Interviewer: We start with a 66-residue minibinder against the CRIM domain of human MAPKAP1, a subunit of target of rapamycin complex 2.

The target sequence is: QSILSVRLEQCPLQLNNPFNEYSKFDGKGHVGTTATKKIDVYLPLHSSQDRLLPMTVVTMASARVQDLIGLICWQYTSEGREPKLNDNVSAYCLHIAEDDGEVDTDFPPLDSNEPIHKFGFSTLALVEK

The starting binder is: SMTVRELKALIMIVKMMIRFLKRNGLGKSVLGMMLFKFYQYLRLRLRQMDEANEARRANGEEPRNQ

Folding the sequences together gives this model.
């Protein structure tokens, strides 16, 4: 494969997305052929309409919670959303959220090492530690 | 088998019990941890039932266990 071909495949996403390695967990192209899960993620970031509307992510069901966090960060960045996230995926965790986006502080965050298919939660919040 | 309505009611009860234990300093107790695992199981069960009914509706079938 030529150097030019490799550059074209990587150029738009890798130049501006520190989370590109997590794009492999994106399940949108695999719905109906592979086990995937659709999750609404609330992003309680400083300002913006994004706090009022969740970002919908489709993840491979085999992904672990940590991989899902990376995928969320990847999609957020790929969509050009503001403010920019911390480049370090381990700065974040996922909490159970209510349907209106309120974080349920009575519950601990999801265990980062657990596979996503173990949980039935479809609404989560991305929270910086 | 349990209906979706009954499962939702049970989920609410377990959620209230977890909140009560947490507010009384018992969230990390044996009972608290057991209830949290039970809550995770119930939420998964509800999701599975909802997915099955979505598939039935897409096939023109009636929902079950409502």
């Amino acid at each position: 494969q030529s150097i030019l071909s490799v550059r074209l495949e990587q150029c738009p996403l890798q130049l501006n997305n520190p989370f590109n390695e997590y794009s492999k967990f994106d399940g949108k192209g695999h719905v109906g052929t592979t086990a995937t899960k659709k999750i609404d993620v609330y992003l309680p970031l400083h300002s913006s309409q994004d706090r009022l509307l969740p970002m919908t992510v489709v993840t491979m069901a085999s992904a672990r919670v940590q991989d899902l966090i990376g995928l969320i960060c990847w999609q957020y960045t790929s969509e050009g959303r503001e403010p920019k996230l911390n480049d370090n995926v381990s700065a974040y965790c996922l909490h159970i959220a209510e349907d209106d986006g309120e974080v349920d502080t009575d519950f601990p965050p999801l265990d980062s090492n657990e596979p996503i298919h173990k949980f039935g939660f479809s609404t989560l919040a991305l929270v910086e530690k | 088998s349990m209906t979706v309505r009954e499962l939702k009611a049970l989920i609410m009860i377990v959620k209230m019990m977890i909140r009560f234990l947490k507010r009384n300093g018992l969230g990390k107790s044996v009972l608290g941890m057991m209830l949290f695992k039970f809550y995770q199981y119930l939420r998964l069960r509800l999701r599975q039932m909802d997915e099955a009914n979505e598939a039935r509706r897409a096939n023109g079938e009636e929902p079950r266990n409502q």

How does it sit on the target?

Designer: It cannot be placed with any confidence. Every structure and outcome we discuss is a computed prediction, and none is an experimental measurement. Each design is compared with the best so far, which we call the template.

Interviewer: What does R43N do, in the binder's second helix?

Designer: Without a reliable starting arrangement, Arg43 has no contacts to describe. The replacement is predicted to stabilize the complex, and this design becomes the template. Asn43 rests against target Phe121, which may accommodate a short, neutral neighbour more easily than a long, charged one.

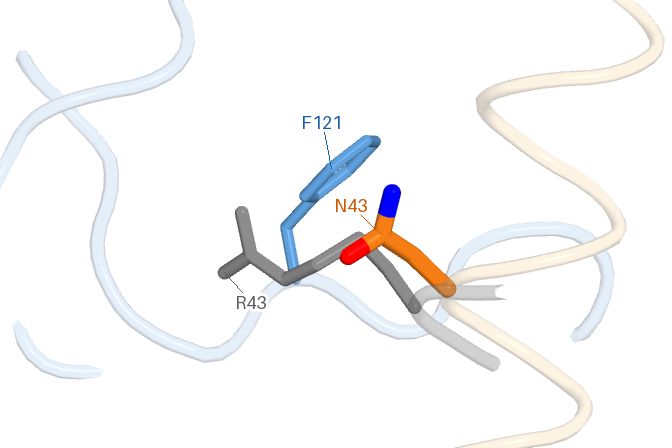
R43N beside target Phe121, with the old side chain in gray, the new one in orange and the target in blue. In every panel, a dashed line is a polar contact in that particular model; some don't hold up in repeat predictions, and the text doesn't count them.

Interviewer: And R47N, a turn further along?

Designer: Binder Arg47 lies against target Gly120, close to the like charge of Lys37. Predicted affinity is essentially unchanged, so the template stays. Asn47 only grazes those residues, and binder Lys15 loses its salt bridge to target Glu98. Any relief from repulsion may be offset by lost contact.

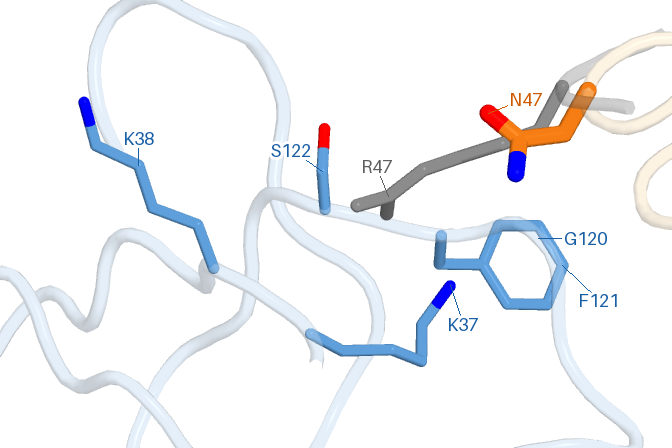
R47N with target Lys37, Lys38, Gly120, Phe121 and Ser122.

Interviewer: What about F36W, in the same helix?

Designer: Binder Phe36 touches target Ile96, Phe107 and Pro108. The result is a large predicted gain, and the replacement joins R43N in the template. Trp36 keeps those partners and also reaches target Leu110 and Phe121, so its larger ring system probably fills this hydrophobic patch more completely. Binder Arg47 also gains hydrogen bonds to the target backbone.

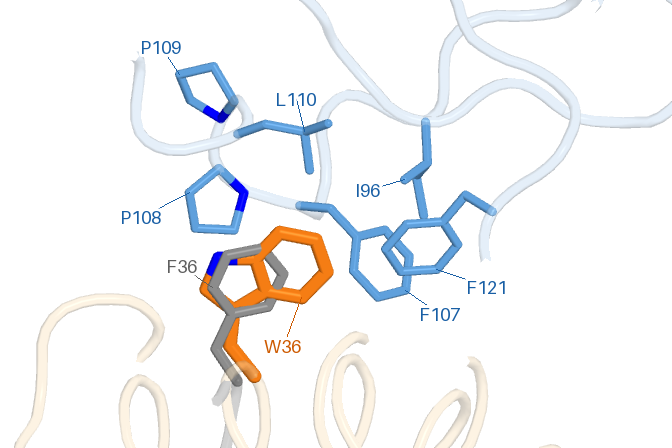
F36W among target Ile96, Phe107, Pro108, Leu110 and Phe121.

Interviewer: How does N43F compare?

Designer: Binder Asn43 contacts target Phe121. Predicted affinity falls slightly, and asparagine stays. Phe43 touches both Gly120 and Phe121 on the target, but binder Arg47 loses contact with target Lys37 and Lys38. As with arginine here, a bulky side chain may fit less comfortably than a compact one.

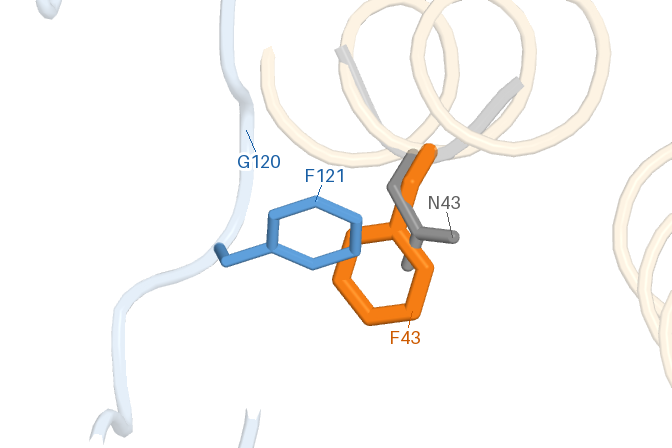
N43F beside target Gly120 and Phe121.

Interviewer: What happens with K28I, in a binder loop?

Designer: Lys28 has no lasting contact with the target. The design is expected to be a weaker binder and is set aside. Ile28 finds no steady partner either. Binder Leu44 loses contact with target Phe119, but nothing at the replaced position explains the result.

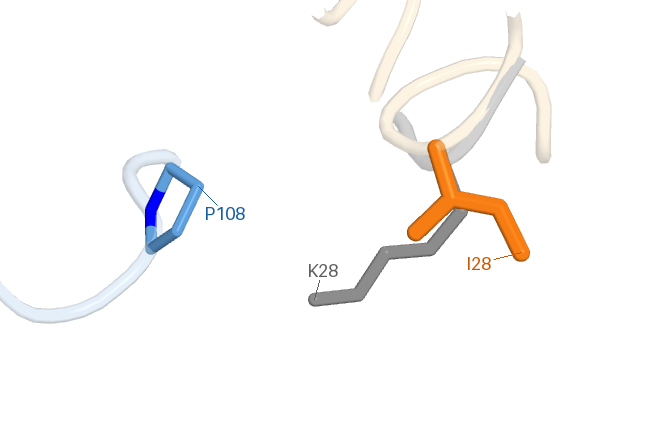
K28I shown with target Pro108.

Interviewer: And I18V, in the binder's first helix?

Designer: Ile18 leans on target Phe107. The replacement is predicted to destabilize the complex, so isoleucine stays. Val18 still reaches that ring, but binder Arg19 loses its salt bridge to target Glu98. Being one carbon smaller, valine may fit less snugly and shift its neighbours.

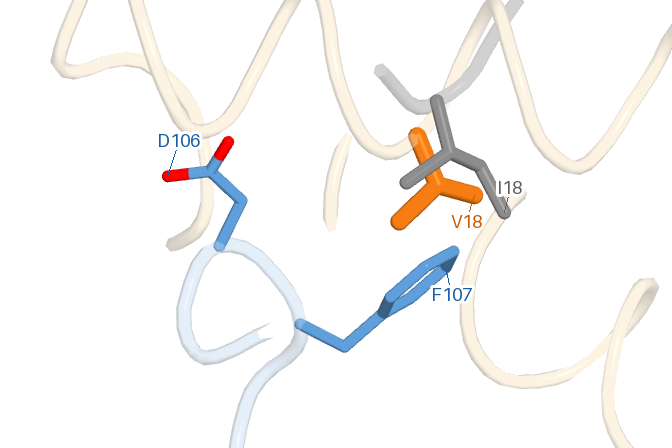
I18V near target Asp106 and Phe107.

Interviewer: Back in the second helix, what does L44Q do?

Designer: Binder Leu44 lies across target Lys118, Phe119 and Gly120. This is a predicted loss, and the template keeps leucine. Gln44 still touches Lys118 and forms a hydrogen bond to the backbone of target His117, but leaves Phe119 and Gly120. The polar bond apparently does not repay the lost nonpolar packing.

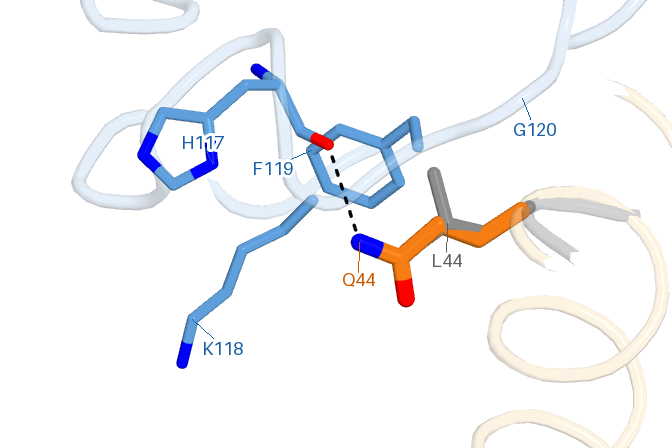
L44Q with target His117, Lys118, Phe119 and Gly120.

Interviewer: How does R47W fare?

Designer: In this template, binder Arg47 touches target Lys37 and Gly120 and forms hydrogen bonds to the backbone of Lys38 and Phe121. Predicted affinity holds about level, so arginine stays. Trp47 keeps the packing without the hydrogen bonds or the charge repulsion, changes that may roughly cancel.

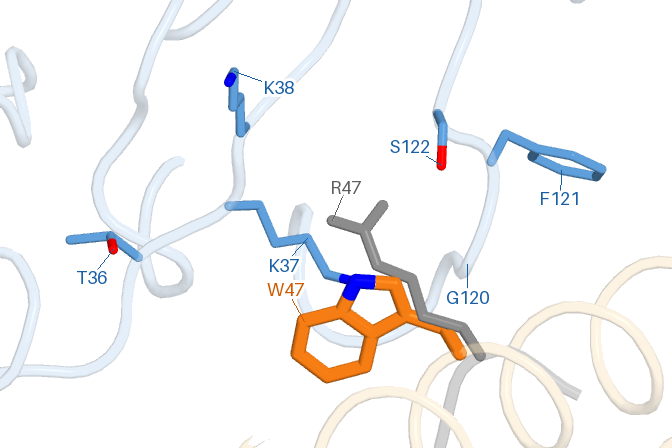
R47W near target Lys37, Lys38, Gly120 and Phe121.

Interviewer: What about K15M, in the first helix?

Designer: Binder Lys15 forms a salt bridge with target Glu98 and lies against Phe107. Predicted affinity falls sharply, and the design is dropped. With Met15, the binder can no longer be placed reliably. Methionine offers a long chain without the charge, which suggests that the salt bridge helps position the binder.

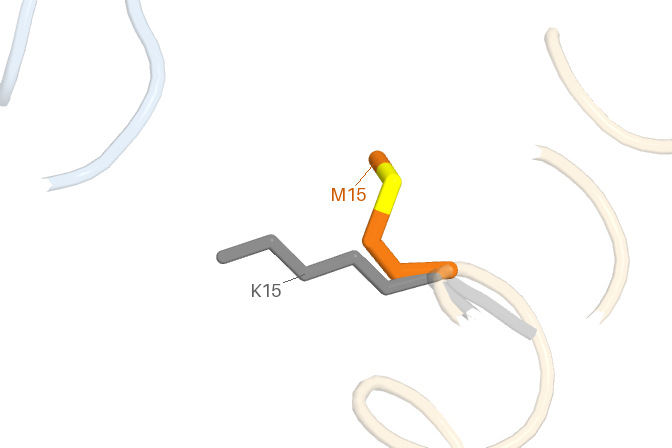
K15M with the old binder overlaid on the new pose and no target residue near enough to draw.

Interviewer: What does W36I do?

Designer: Binder Trp36 spans target Ile96, Phe107, Pro108, Leu110 and Phe121. The design is expected to be a far weaker binder, so tryptophan stays. Ile36 reaches only Pro108, although binder Tyr39 picks up target Ile96. A short, branched side chain seems unable to cover the patch, despite being hydrophobic.

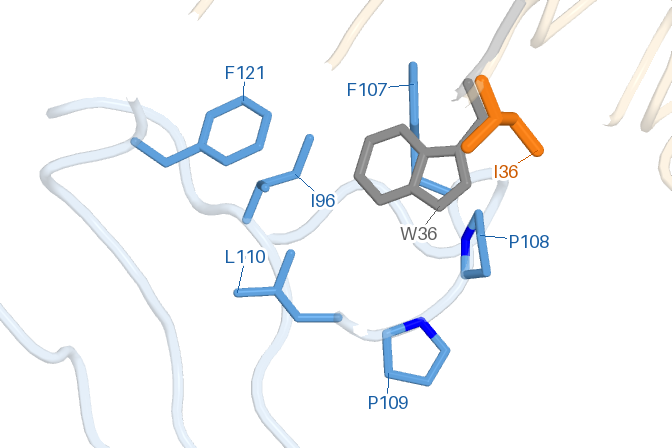
W36I among target Ile96, Phe107, Pro108, Leu110 and Phe121.

Interviewer: And reversing a charge with R47D?

Designer: Binder Arg47 sits against target Gly120 and the positive Lys37, bonding to the nearby backbone. There is no appreciable predicted gain or loss, and the template stands. Asp47 keeps the Gly120 contact and forms a salt bridge with Lys37, as does binder Glu51. These pairings may only balance the lost backbone bonds and the cost of shedding water.

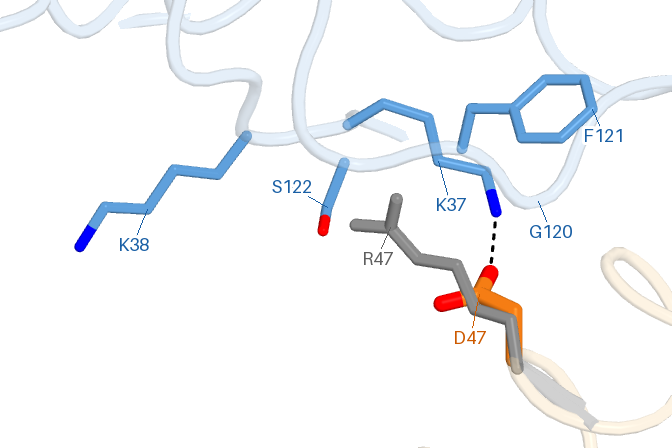
R47D with target Lys37, Lys38, Gly120 and Phe121.

Interviewer: How does W36L compare?

Designer: Binder Trp36 covers the hydrophobic patch around target Phe107. The replacement is predicted to destabilize the complex greatly and is not kept. Leu36 touches target Phe107 and Pro108 but misses Ile96, Leu110 and Phe121. Like isoleucine, it probably offers too little surface.

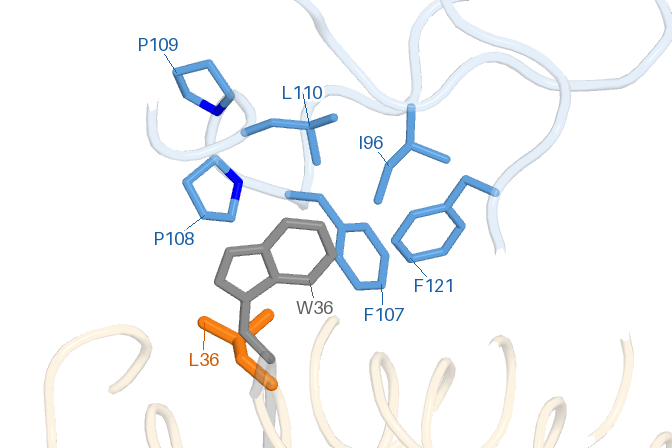
W36L among target Ile96, Phe107, Pro108, Leu110 and Phe121.

Interviewer: And W36Y?

Designer: Binder Trp36 occupies that same patch, out to target Leu110 and Phe121. The predicted loss is again large, and tryptophan remains. Tyr36 touches target Ile96, Phe107 and Pro108, as phenylalanine does, and adds a hydrogen bond to the Pro108 backbone. Of the side chains tried, only tryptophan reaches Leu110 and Phe121, which likely accounts for its advantage.

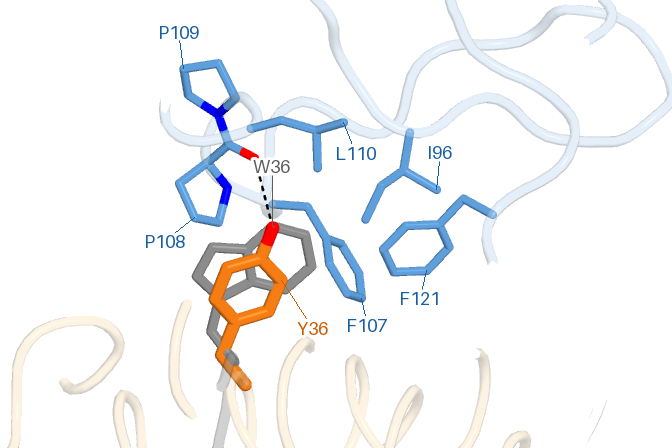
W36Y among target Ile96, Phe107, Pro108, Leu110 and Phe121.

Interviewer: What happens with Q40K, in the second helix?

Designer: Binder Gln40 rests on target Phe119 and Phe121. Predicted affinity falls, so glutamine stays. Lys40 keeps Phe121 and gains a salt bridge to target Glu114, but gives up Phe119. Contact with both rings may be worth more here than a charge pair.

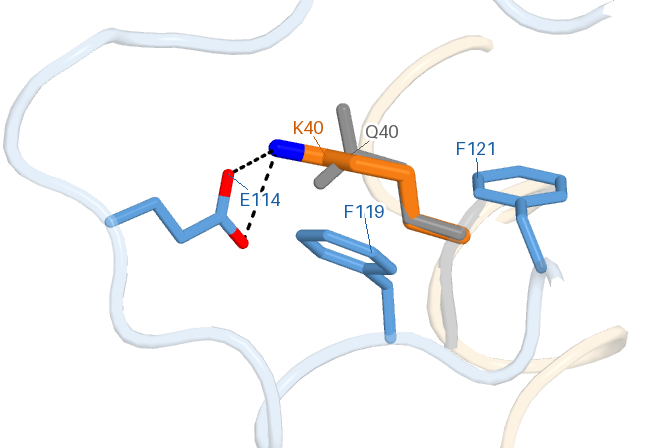
Q40K near target Glu114, Phe119 and Phe121.

Interviewer: What about R47Y?

Designer: Binder Arg47 has its backbone hydrogen bonds and its contacts with target Lys37 and Gly120. Predicted affinity rises slightly, making this design the template. Tyr47 lies against the same residues without those bonds. A neutral ring may suit the lysine's hydrocarbon chain, but tryptophan has the same partners without a predicted gain, so the contacts do not explain tyrosine's small edge.

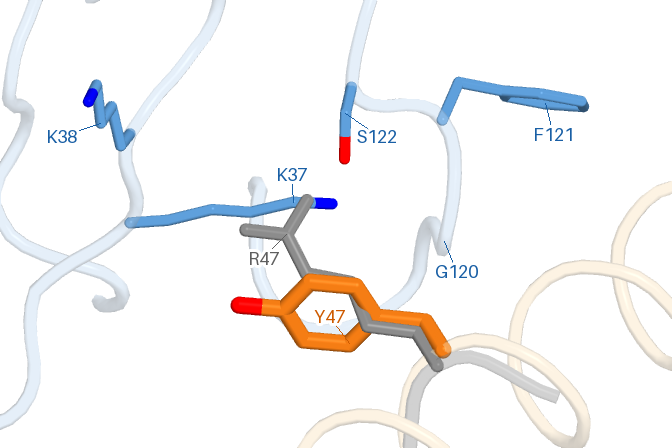
R47Y beside target Lys37, Lys38, Gly120 and Phe121.

Interviewer: How does R19N fare, in the first helix?

Designer: Binder Arg19 forms salt bridges with target Glu98, Asp104 and Asp106. The design is expected to be a weaker binder, and arginine stays. Asn19 has no steady partner, probably lacking both the reach and the charge for this acidic cluster. Binder Lys22 pairs with target Asp106, apparently without making up the difference.

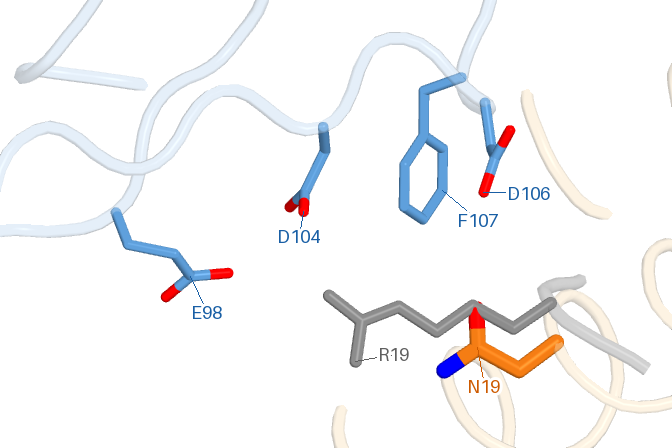
R19N with target Glu98, Asp104, Asp106 and Phe107.

Interviewer: And Q40I?

Designer: Binder Gln40 touches the rings of target Phe119 and Phe121. The complex is predicted to be about as stable as before, so the template stays. Ile40 keeps both contacts, unlike lysine. That fits the idea that packing matters more here than glutamine's polar tip.

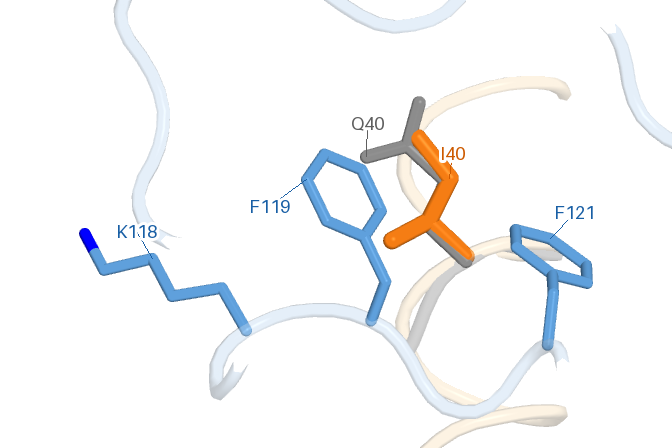
Q40I beside target Lys118, Phe119 and Phe121.

Interviewer: What does R23K do?

Designer: Arg23, in the binder's first helix, forms a salt bridge with target Asp106. Predicted affinity barely moves, and the replacement is not carried forward. Lys23 makes no persistent contact, so that bridge seems dispensable, perhaps because binder Arg19 already engages the same aspartate.

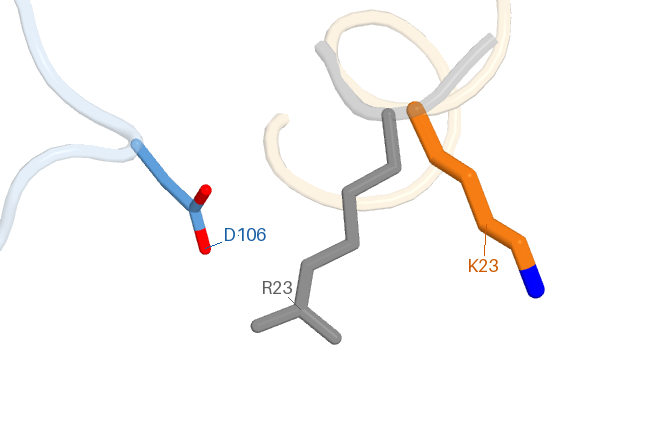
R23K shown with target Asp106.

Interviewer: Which design comes out best overall?

Designer: It is R43N+F36W+R47Y, which has a confidently modelled interface and is expected to be a far stronger binder than the start.

Its sequence is: SMTVRELKALIMIVKMMIRFLKRNGLGKSVLGMMLWKFYQYLNLRLYQMDEANEARRANGEEPRNQ

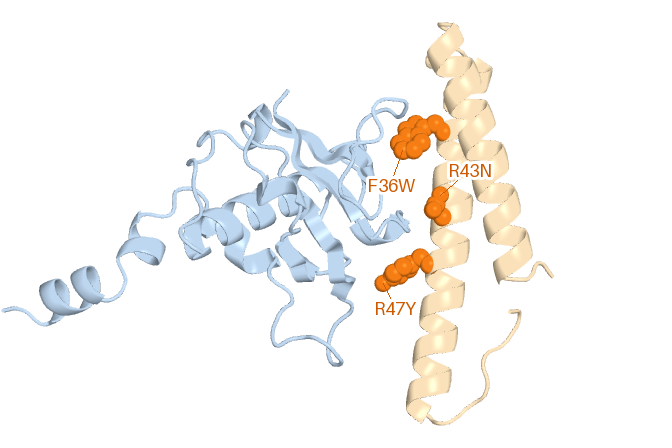
The whole final complex, with the target pale blue, the binder pale orange and the side chains that differ from the start as orange spheres.

Interviewer: So what does this target want from a binder?

Designer: The predictions favor broad cover of its hydrophobic patch, together with positive charge facing its acidic cluster. Binder Trp36 carries the patch, where phenylalanine, tyrosine, leucine and isoleucine all do far worse. On the first helix, Lys15 above all and then Arg19 supply long, positive side chains, while Ile18 is preferred to valine against target Phe107.

Along the binder's second helix, the predictions favor a neutral side chain at 40 that meets target Phe119 and Phe121, compact asparagine at 43 and nonpolar leucine at 44. Position 47 is tolerant, with a slight preference for tyrosine. Binder Lys22 and Tyr39 also touch the target, but no replacement tests them.

They argue against shrinking binder Trp36, neutralizing Lys15 or Arg19, putting isoleucine at loop position 28, or trading contact with target Phe119 for a new hydrogen bond or salt bridge.